Q: The target is L-rhamnose mutarotase: MRVALHTKVRADRVAEYEAAHREVPAELTAAIRAAGASSWTIWRSGTDLFHVLECEDYARLLAELEQLPVNVAWQARMAESLDVVHDYSGAGADAGLPLVWELP

The starting binder is a nanobody, numbered sequentially along its chain: ELQLVESGGGLVQAGGSLTVSCAASGFTVSDYIMGWSRQAPGKERELVAAINPSGITAYADTVKGRFTISRDNAKNTLYLQMNSLKPEDTAMYYCAAMIKERRGGGYIARFYWGQGTQVTVSG

Backbone model:
Amino acid sequence: MRVALHTKVRADRVAEYEAAHREVPAELTAAIRAAGASSWTIWRSGTDLFHVLECEDYARLLAELEQLPVNVAWQARMAESLDVVHDYSGAGADAGLPLVWELP
Amino acid sequence: ELQLVESGGGLVQAGGSLTVSCAASGFTVSDYIMGWSRQAPGKERELVAAINPSGITAYADTVKGRFTISRDNAKNTLYLQMNSLKPEDTAMYYCAAMIKERRGGGYIARFYWGQGTQVTVSG
């Protein structure tokens, strides 16, 4: 399934956010794949961040990541730079952007 | 009013133990990601330990196996038990909370921290 997210980075933290994503822990990326994500791409326009990810089951992906210490540390670190976050709890599974159209 | 008040810092010998605590008011500690950060003179602030609402913990590699984060929900208090202390653990220790507020279909995350408590390890 494909999920789209919209988050925001703080205007004075763009450089820190981008630097952190050049050094994403390998343990975290392996865990994201093991939880059923096949791709996850983040695009930035000013302070707006747009995510597109492919996964087997988004609610299950969120539930599995919530149990991982490496993800807890990453979320705490990201919170310093983000102005608008995504809820990675089970309740956040419904917070994705609505699909408007897809080329057949 | 949201407040975080750290206490329990002090001077301790290398190899000793110390517990710092953080009394929270204005929010419930179990609802948010809570953590301890530290800053030594001339160094950047670093995350030491974190705990999420589900009780999952994370630690910096430099303290793993020596430090334990915990919370007492009845007292609305966060703790950091520090064992096998080293001179390089000397720092100001800050309790931190990531408070999420719903705004316009998303959340705004805000980090709050208190004034800190000094831990000094001699040796």
């Amino acid at each position: 399934m494909r999920v789209a997210l919209h988050t925001k980075v703080r205007a004075d933290r763009v450089a820190e956010y981008e630097a952190a994503h050049r050094e994403v822990p390998a343990e975290l990326t392996a865990a994201i794949r093991a939880a059923g994500a096949s791709s996850w791409t983040i695009w930035r326009s000013g302070t707006d961040l747009f995510h597109v990810l492919e996964c087997e089951d988004y609610a299950r992906l969120l539930a599995e990541l919530e149990q991982l210490p490496v993800n807890v540390a990453w979320q705490a670190r990201m919170a310093e730079s983000l102005d608008v976050v995504h809820d990675y709890s089970g309740a956040g599974a419904d917070a994705g952007l609505p699909l408007v159209w897809e080329l057949p | 009013e949201l407040q975080l008040v750290e206490s329990g810092g002090g001077l301790v010998q290398a190899g000793g133990s110390l517990t710092v605590s953080c009394a929270a008011s204005g929010f419930t500690v179990s609802d948010y990601i809570m953590g301890w950060s530290r800053q030594a003179p001339g160094k950047e602030r670093e995350l030491v330990a974190a705990i999420n609402p589900s009780g999952i913990t994370a630690y910096a590699d430099t303290v793993k196996g020596r430090f334990t984060i915990s919370r007492d929900n009845a007292k609305n208090t966060l703790y950091l038990q520090m064992n096998s202390l080293k001179p390089e653990d000397t720092a100001m220790y800050y309790c931190a909370a990531m408070i999420k507020e719903r705004r316009g279909g998303g959340y705004i995350a805000r980090f709050y921290w208190g004034q800190g408590t000094q831990v000094t390890v001699s040796g």

A: All structures and effects on binding here are model predictions, with no assay behind them.

Q: Does A58R make this nanobody a better binder?

A: No, it is predicted to be a far worse one. The binder's Ala58, in CDR2, nestles against Pro69, Val72 and Ala73 on a target helix. With arginine there, the model finds no reliable binding arrangement, probably because a long, charged side chain cannot fit where a methyl group sits.

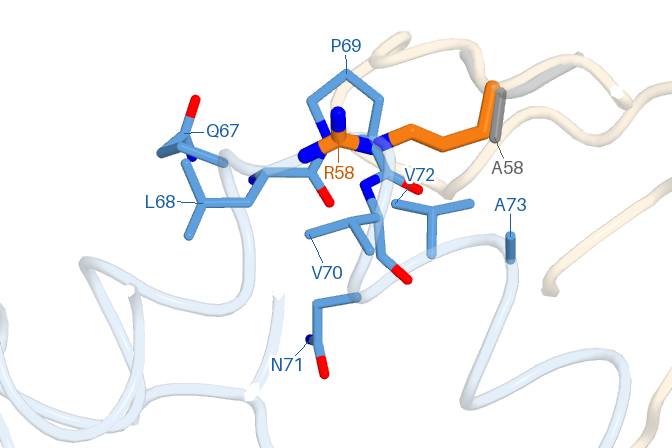
A58R overlaid on the earlier pose, with the old side chain gray, the new one orange and target residues Gln67 to Ala73 blue. In every panel, a dashed line is a polar contact in that particular model; the text follows the consensus of the predictions, so the two can differ.

Q: Do S54G, I56H and I108P bring about stronger binding than the working design's?

A: No, predicted binding weakens sharply. In CDR2, Ser54 hydrogen-bonds to the target's Glu66, and Ile56 lies against its Gln67, Leu68, Pro69 and Val72. In CDR3, Ile108 only grazes target Asp83 and Val84. The mutant cannot be placed with confidence. Losing a hydroxyl, making a greasy contact more polar or constraining the backbone with proline could each contribute.

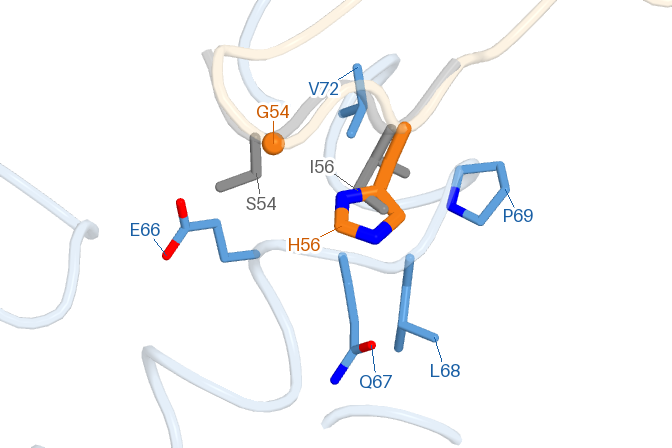
I56H and S54G beside target residues Glu66 to Pro69 and Val72.

Q: Is binding worse or better with N52H, I56L and K100W?

A: Much worse, the model predicts. The binder's Asn52, in CDR2, hydrogen-bonds to the backbone of target Glu66 and touches Val72, while CDR3's Lys100 rests against target Val85. Both are replaced by bulky rings, and leucine reshapes the side chain at 56. The mutant's position is uncertain, and no single change can be blamed.

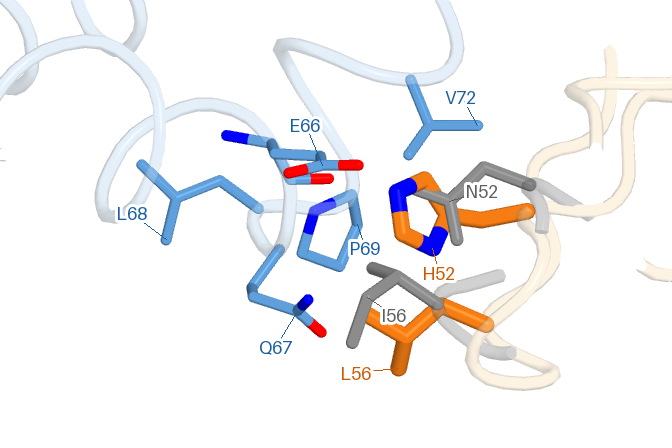
I56L and N52H with target residues Glu66 to Pro69 and Val72.

Q: Briefly: I33V, N52G and G106I, and binding?

A: They are expected to impair it severely. The binder's Ile33, in CDR1, just brushes target Gln75 and Ala76, and CDR3's Gly106 has no lasting contact. Glycine at 52 removes the side chain that meets target Glu66 and Val72. That is a plausible cause, but the changes come together and yield no dependable complex.

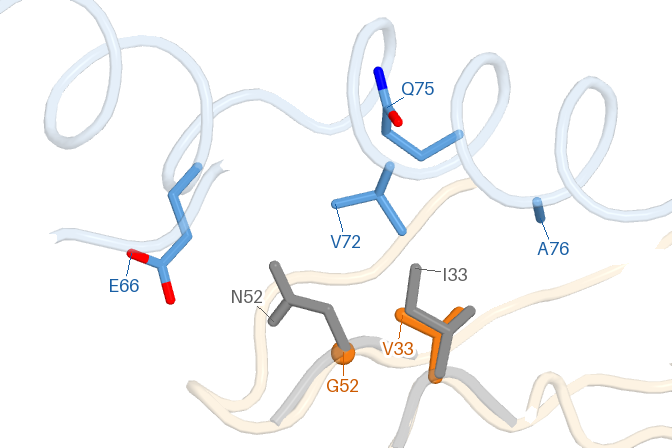
I33V and N52G overlaid on the earlier pose, with target Glu66, Val72, Gln75 and Ala76.

Q: Say what Y32S, A58V and I108Y do to the interaction.

A: They loosen it greatly in the prediction, leaving no trustworthy pose. The binder's Tyr32, in CDR1, makes no consistent contact, and its Ile108 hardly any. Valine at 58 may crowd the target's Pro69, Val72 and Ala73, as arginine seems to, though its effect is not isolated.

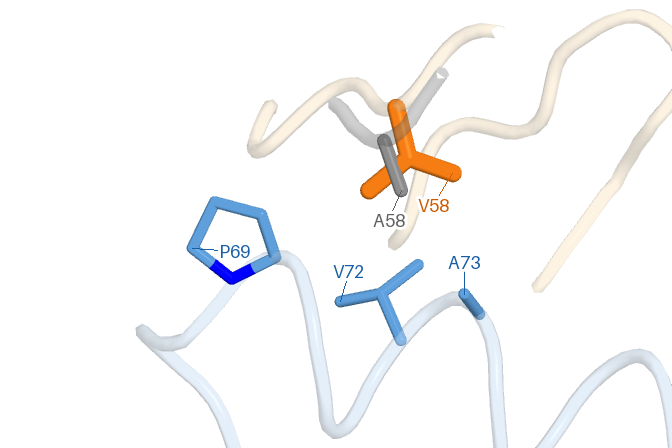
A58V with target Pro69, Val72 and Ala73.

Q: Do S54E, M98V and R110W make a better binder?

A: No, a far worse one by prediction, with no clear placement on the target. Glutamate at 54 swaps a hydrogen-bond donor for a charge that could repel target Glu66. In CDR3, valine shortens Met98, which touches target Ala79, and tryptophan replaces Arg110, which has no stable partner. Their separate effects are unknown.

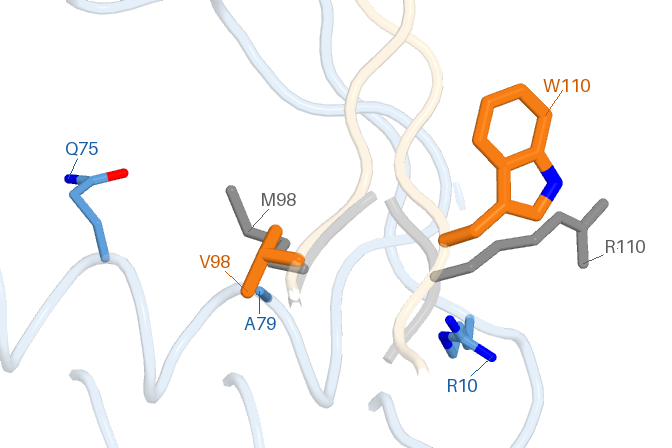
R110W and M98V overlaid on the earlier pose, with target Arg10, Gln75 and Ala79.

Q: Do I56N, T57F and I108F bring about stronger binding?

A: No, modelled binding is much weaker, so the start remains the working design. Asparagine puts a polar amide where the binder's Ile56 covers a largely nonpolar target patch. Phenylalanines replace its Thr57, which skims target Pro69, and its lightly engaged Ile108. Lost hydrophobic contact may matter, but the mutant's pose is too uncertain to say.

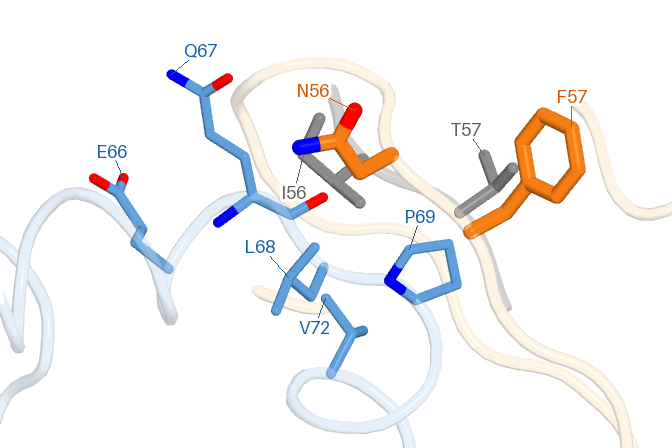
I56N and T57F near target residues Glu66 to Pro69 and Val72.

Q: Is binding worse or better with M98Y?

A: Better, as computed, and this mutant becomes the working design. Methionine and tyrosine at this CDR3 position both lie against target Ala79, while the binder's Ala109 loses its contact with target Val85. The contacts alone do not explain the gain, though a broad ring may cover the small alanine more fully.

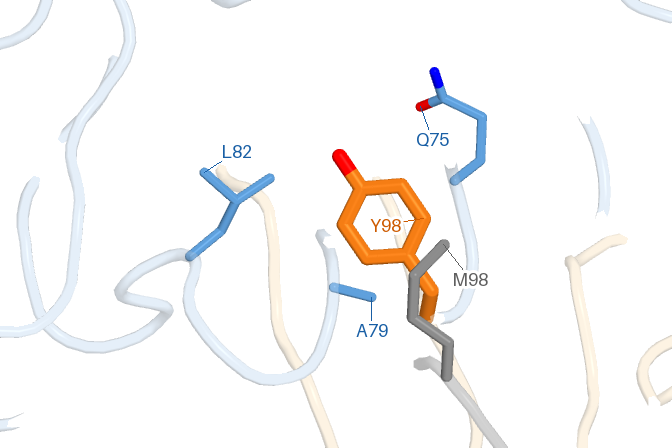
M98Y with target Gln75, Ala79 and Leu82.

Q: Briefly: Y98V and binding?

A: It impairs predicted binding, so Tyr98 stays. Valine still reaches target Ala79, and the binder's Ala109 regains target Val85. This suggests that side-chain size or shape at 98 matters more than the recovered contact.

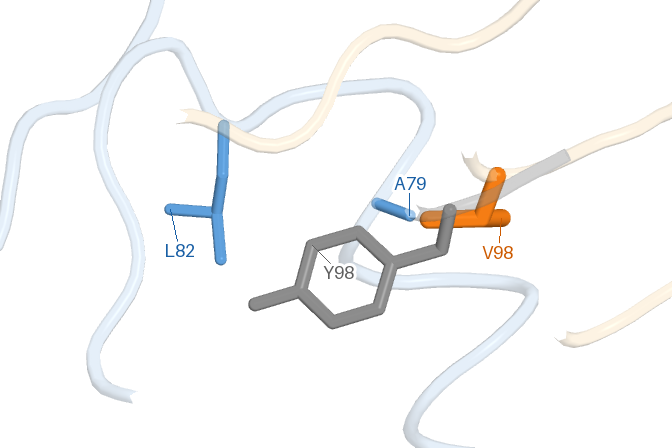
Y98V with target Ala79 and Leu82.

Q: Say what I51P does to the interaction.

A: It is expected to loosen it drastically. The binder's Ile51, in CDR2, scarcely meets target Val72, yet the mutant has no convincing bound position. Proline lacks a backbone amide hydrogen and may distort the strand that positions the neighboring Asn52.

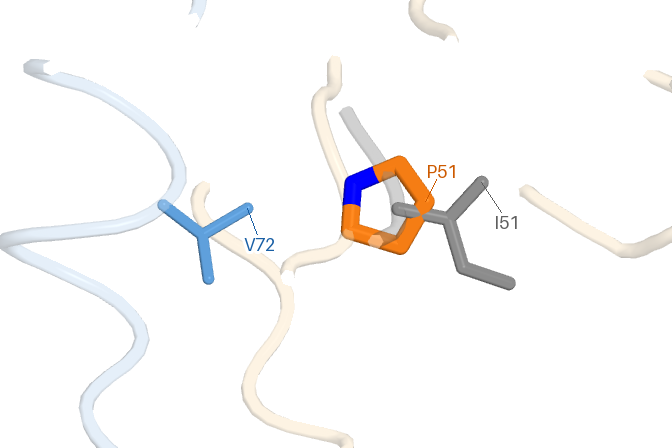
I51P overlaid on the earlier pose, with target Val72.

Q: Does N52R make a better binder?

A: No, a far worse one, according to the model, which cannot settle on a pose. The binder's Asn52 bonds to the backbone of target Glu66 while lying against Val72. Arginine is probably too long to do both in that space.

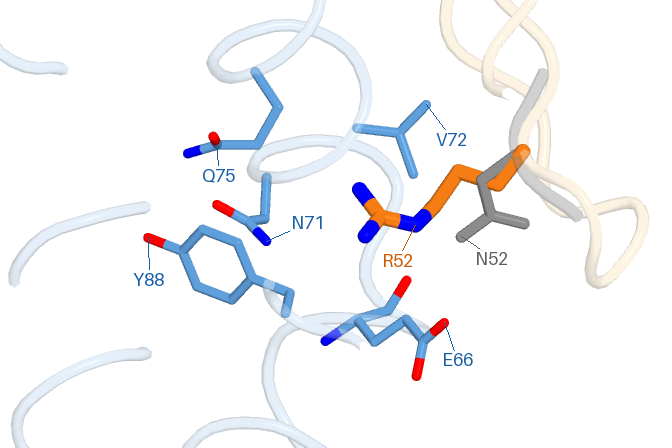
N52R with target Glu66, Asn71, Val72, Gln75 and Tyr88.

Q: Does F111D bring about stronger binding than the working design's?

A: Yes, much stronger binding is predicted, and the change is kept. Phe111, in CDR3, leans on target Ala79 and Glu80. Aspartate still touches Glu80 and forms a salt bridge with target Arg10, while the binder's framework Trp113 gains contact with Glu80. These gains apparently outweigh having the negative charges of Asp111 and Glu80 close together.

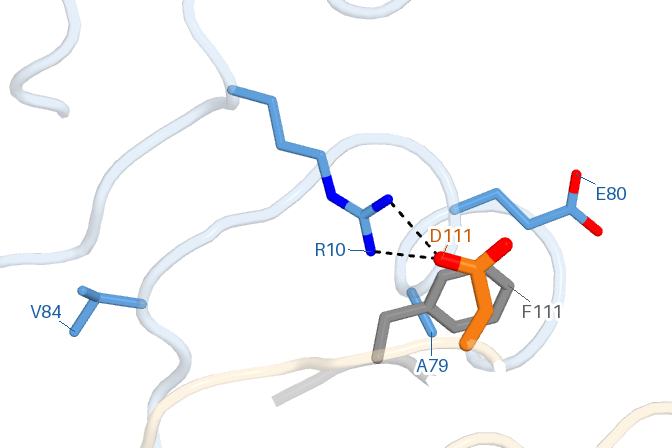
F111D with target Arg10, Ala79, Glu80 and Val84.

Q: Is binding worse or better with I56V?

A: Neither; it is predicted to be about the same, and the working design keeps Ile56. Both side chains meet target Gln67, Pro69 and Val72. Valine is likewise nonpolar and branched near the backbone, so isoleucine's extra carbon seems dispensable.

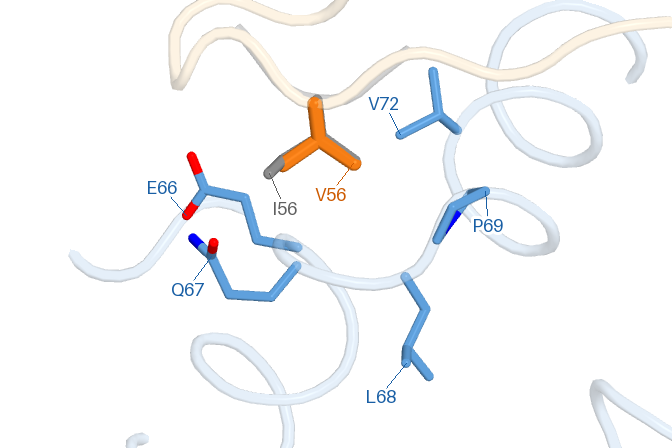
I56V with target residues Glu66 to Pro69 and Val72.

Q: Briefly: I56V, G106L and I108Y together, and binding?

A: They improve computed binding, and all three enter the working design. Val56 keeps the same partners. In CDR3, Leu106 and Tyr108 both settle against target Val84, whereas glycine has no lasting contact and isoleucine only grazes target Asp83. The binder's Ala109 also gains target Leu82. Since I56V alone is neutral, covering the hydrophobic Val84 probably supplies the gain, but the two CDR3 changes cannot be separated.

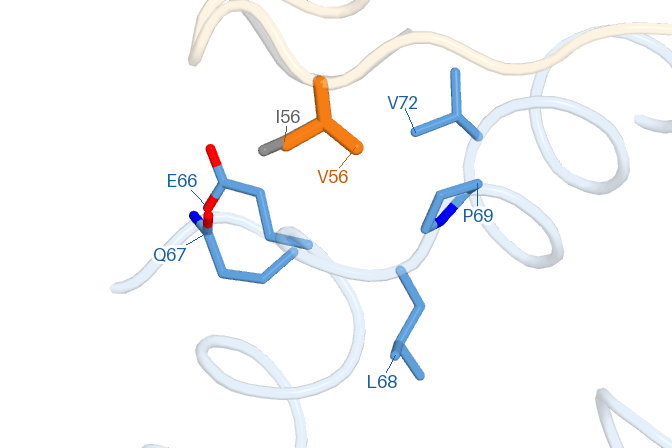
I56V, one of this mutant's changes, with target residues Glu66 to Pro69 and Val72.

Q: Say what A109Y does to the interaction.

A: It loosens the modelled interaction, so Ala109 stays. This CDR3 alanine touches target Leu82 and shares a backbone hydrogen bond with Asp83. Tyrosine keeps both and spreads over target Ala79, Asp83 and Val85. Elsewhere, target Asp87 gains a salt bridge from the binder's Arg102 and a backbone bond from its Gly105. The binder's Leu106 reaches target His86, but its Lys100 loses target Val85. The added contacts do not explain the decline; perhaps the ring forces the loop into a strained shape.

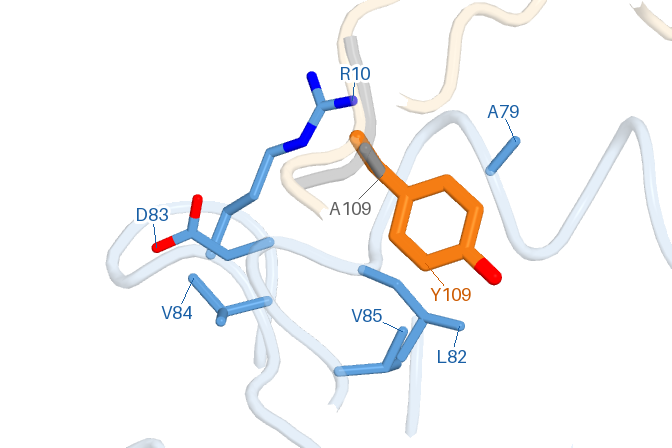
A109Y with target Arg10, Ala79 and Leu82 to Val85.

Q: Does Y107E make a better binder?

A: No, it is predicted to be little different, and Tyr107 stays. This CDR3 tyrosine lies against target Asp87 and bonds backbone to backbone with Val85. Glutamate keeps that bond, adds one to target His86 and touches both residues in place of Asp87. The binder's Arg102 also meets target Tyr88, and its Gly105 forms backbone bonds with target Tyr88 and Ser89. Backbone pairing may matter more here than the side chain.

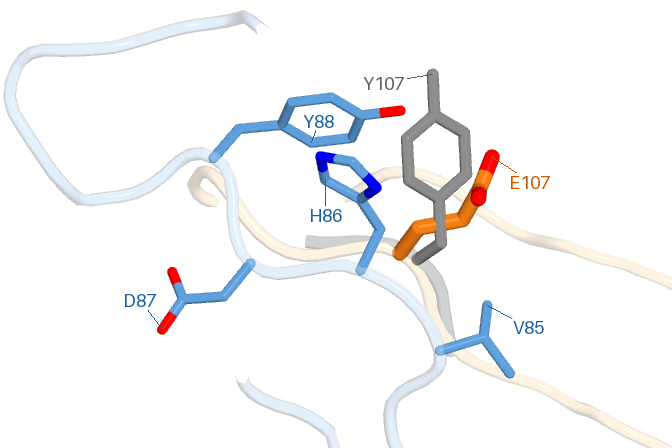
Y107E with target residues Val85 to Tyr88.

Q: Does S54N bring about stronger binding?

A: No; expected binding roughly matches that of the working design, which keeps Ser54. Serine and asparagine both hydrogen-bond to target Glu66, so either small donor seems to serve.

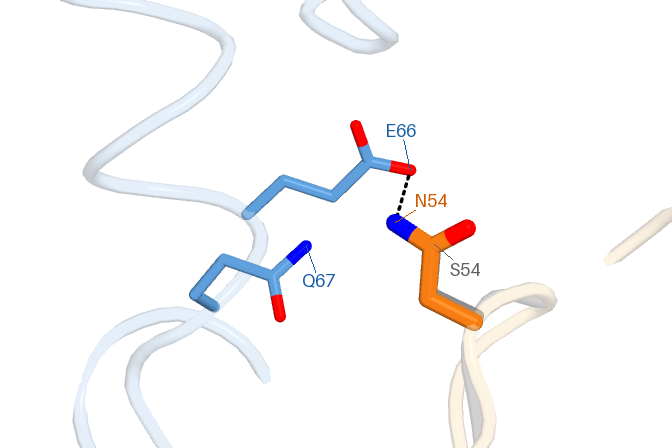
S54N with target Glu66 and Gln67.

Q: Which design comes out best overall?

A: The one carrying I56V, M98Y, G106L, I108Y and F111D: ELQLVESGGGLVQAGGSLTVSCAASGFTVSDYIMGWSRQAPGKERELVAAINPSGVTAYADTVKGRFTISRDNAKNTLYLQMNSLKPEDTAMYYCAAYIKERRGGLYYARDYWGQGTQVTVSG

It is predicted to bind far better than the start, with a confidently modelled interface. In that complex, its Tyr98 lies against target Ala76, Ala79 and Glu80 and hydrogen-bonds to Glu80.

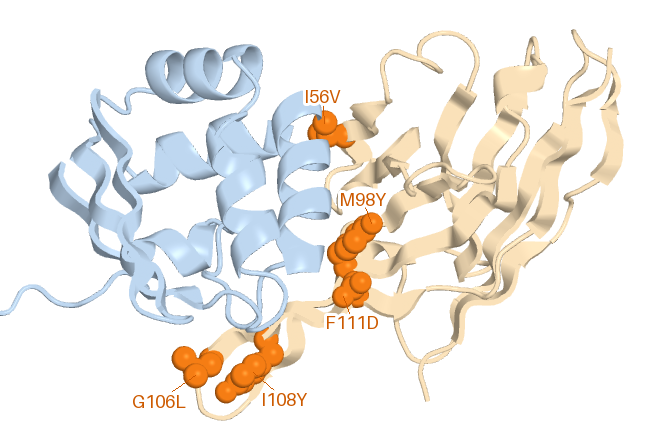
The whole final complex, with the target pale blue, the binder pale orange and side chains that differ from the start as orange spheres.

Q: What does this target want from a binder?

A: In CDR2, the predictions favor compact side chains against the target's Glu66 to Ala73 stretch: asparagine at 52, a small hydrogen-bond donor at 54, isoleucine or valine at 56 and alanine at 58. In CDR3, they favor tyrosine at 98 over target Ala79 and aspartate at 111 within reach of target Arg10. They also favor leucine at 106 together with tyrosine at 108 around target Val84, while the backbone at 107 and 109 pairs with target Val85 and Asp83.

They argue against arginine at binder positions 52 or 58, proline at 51, valine in place of tyrosine at 98 and tyrosine at 109, where more contact comes with weaker predicted binding.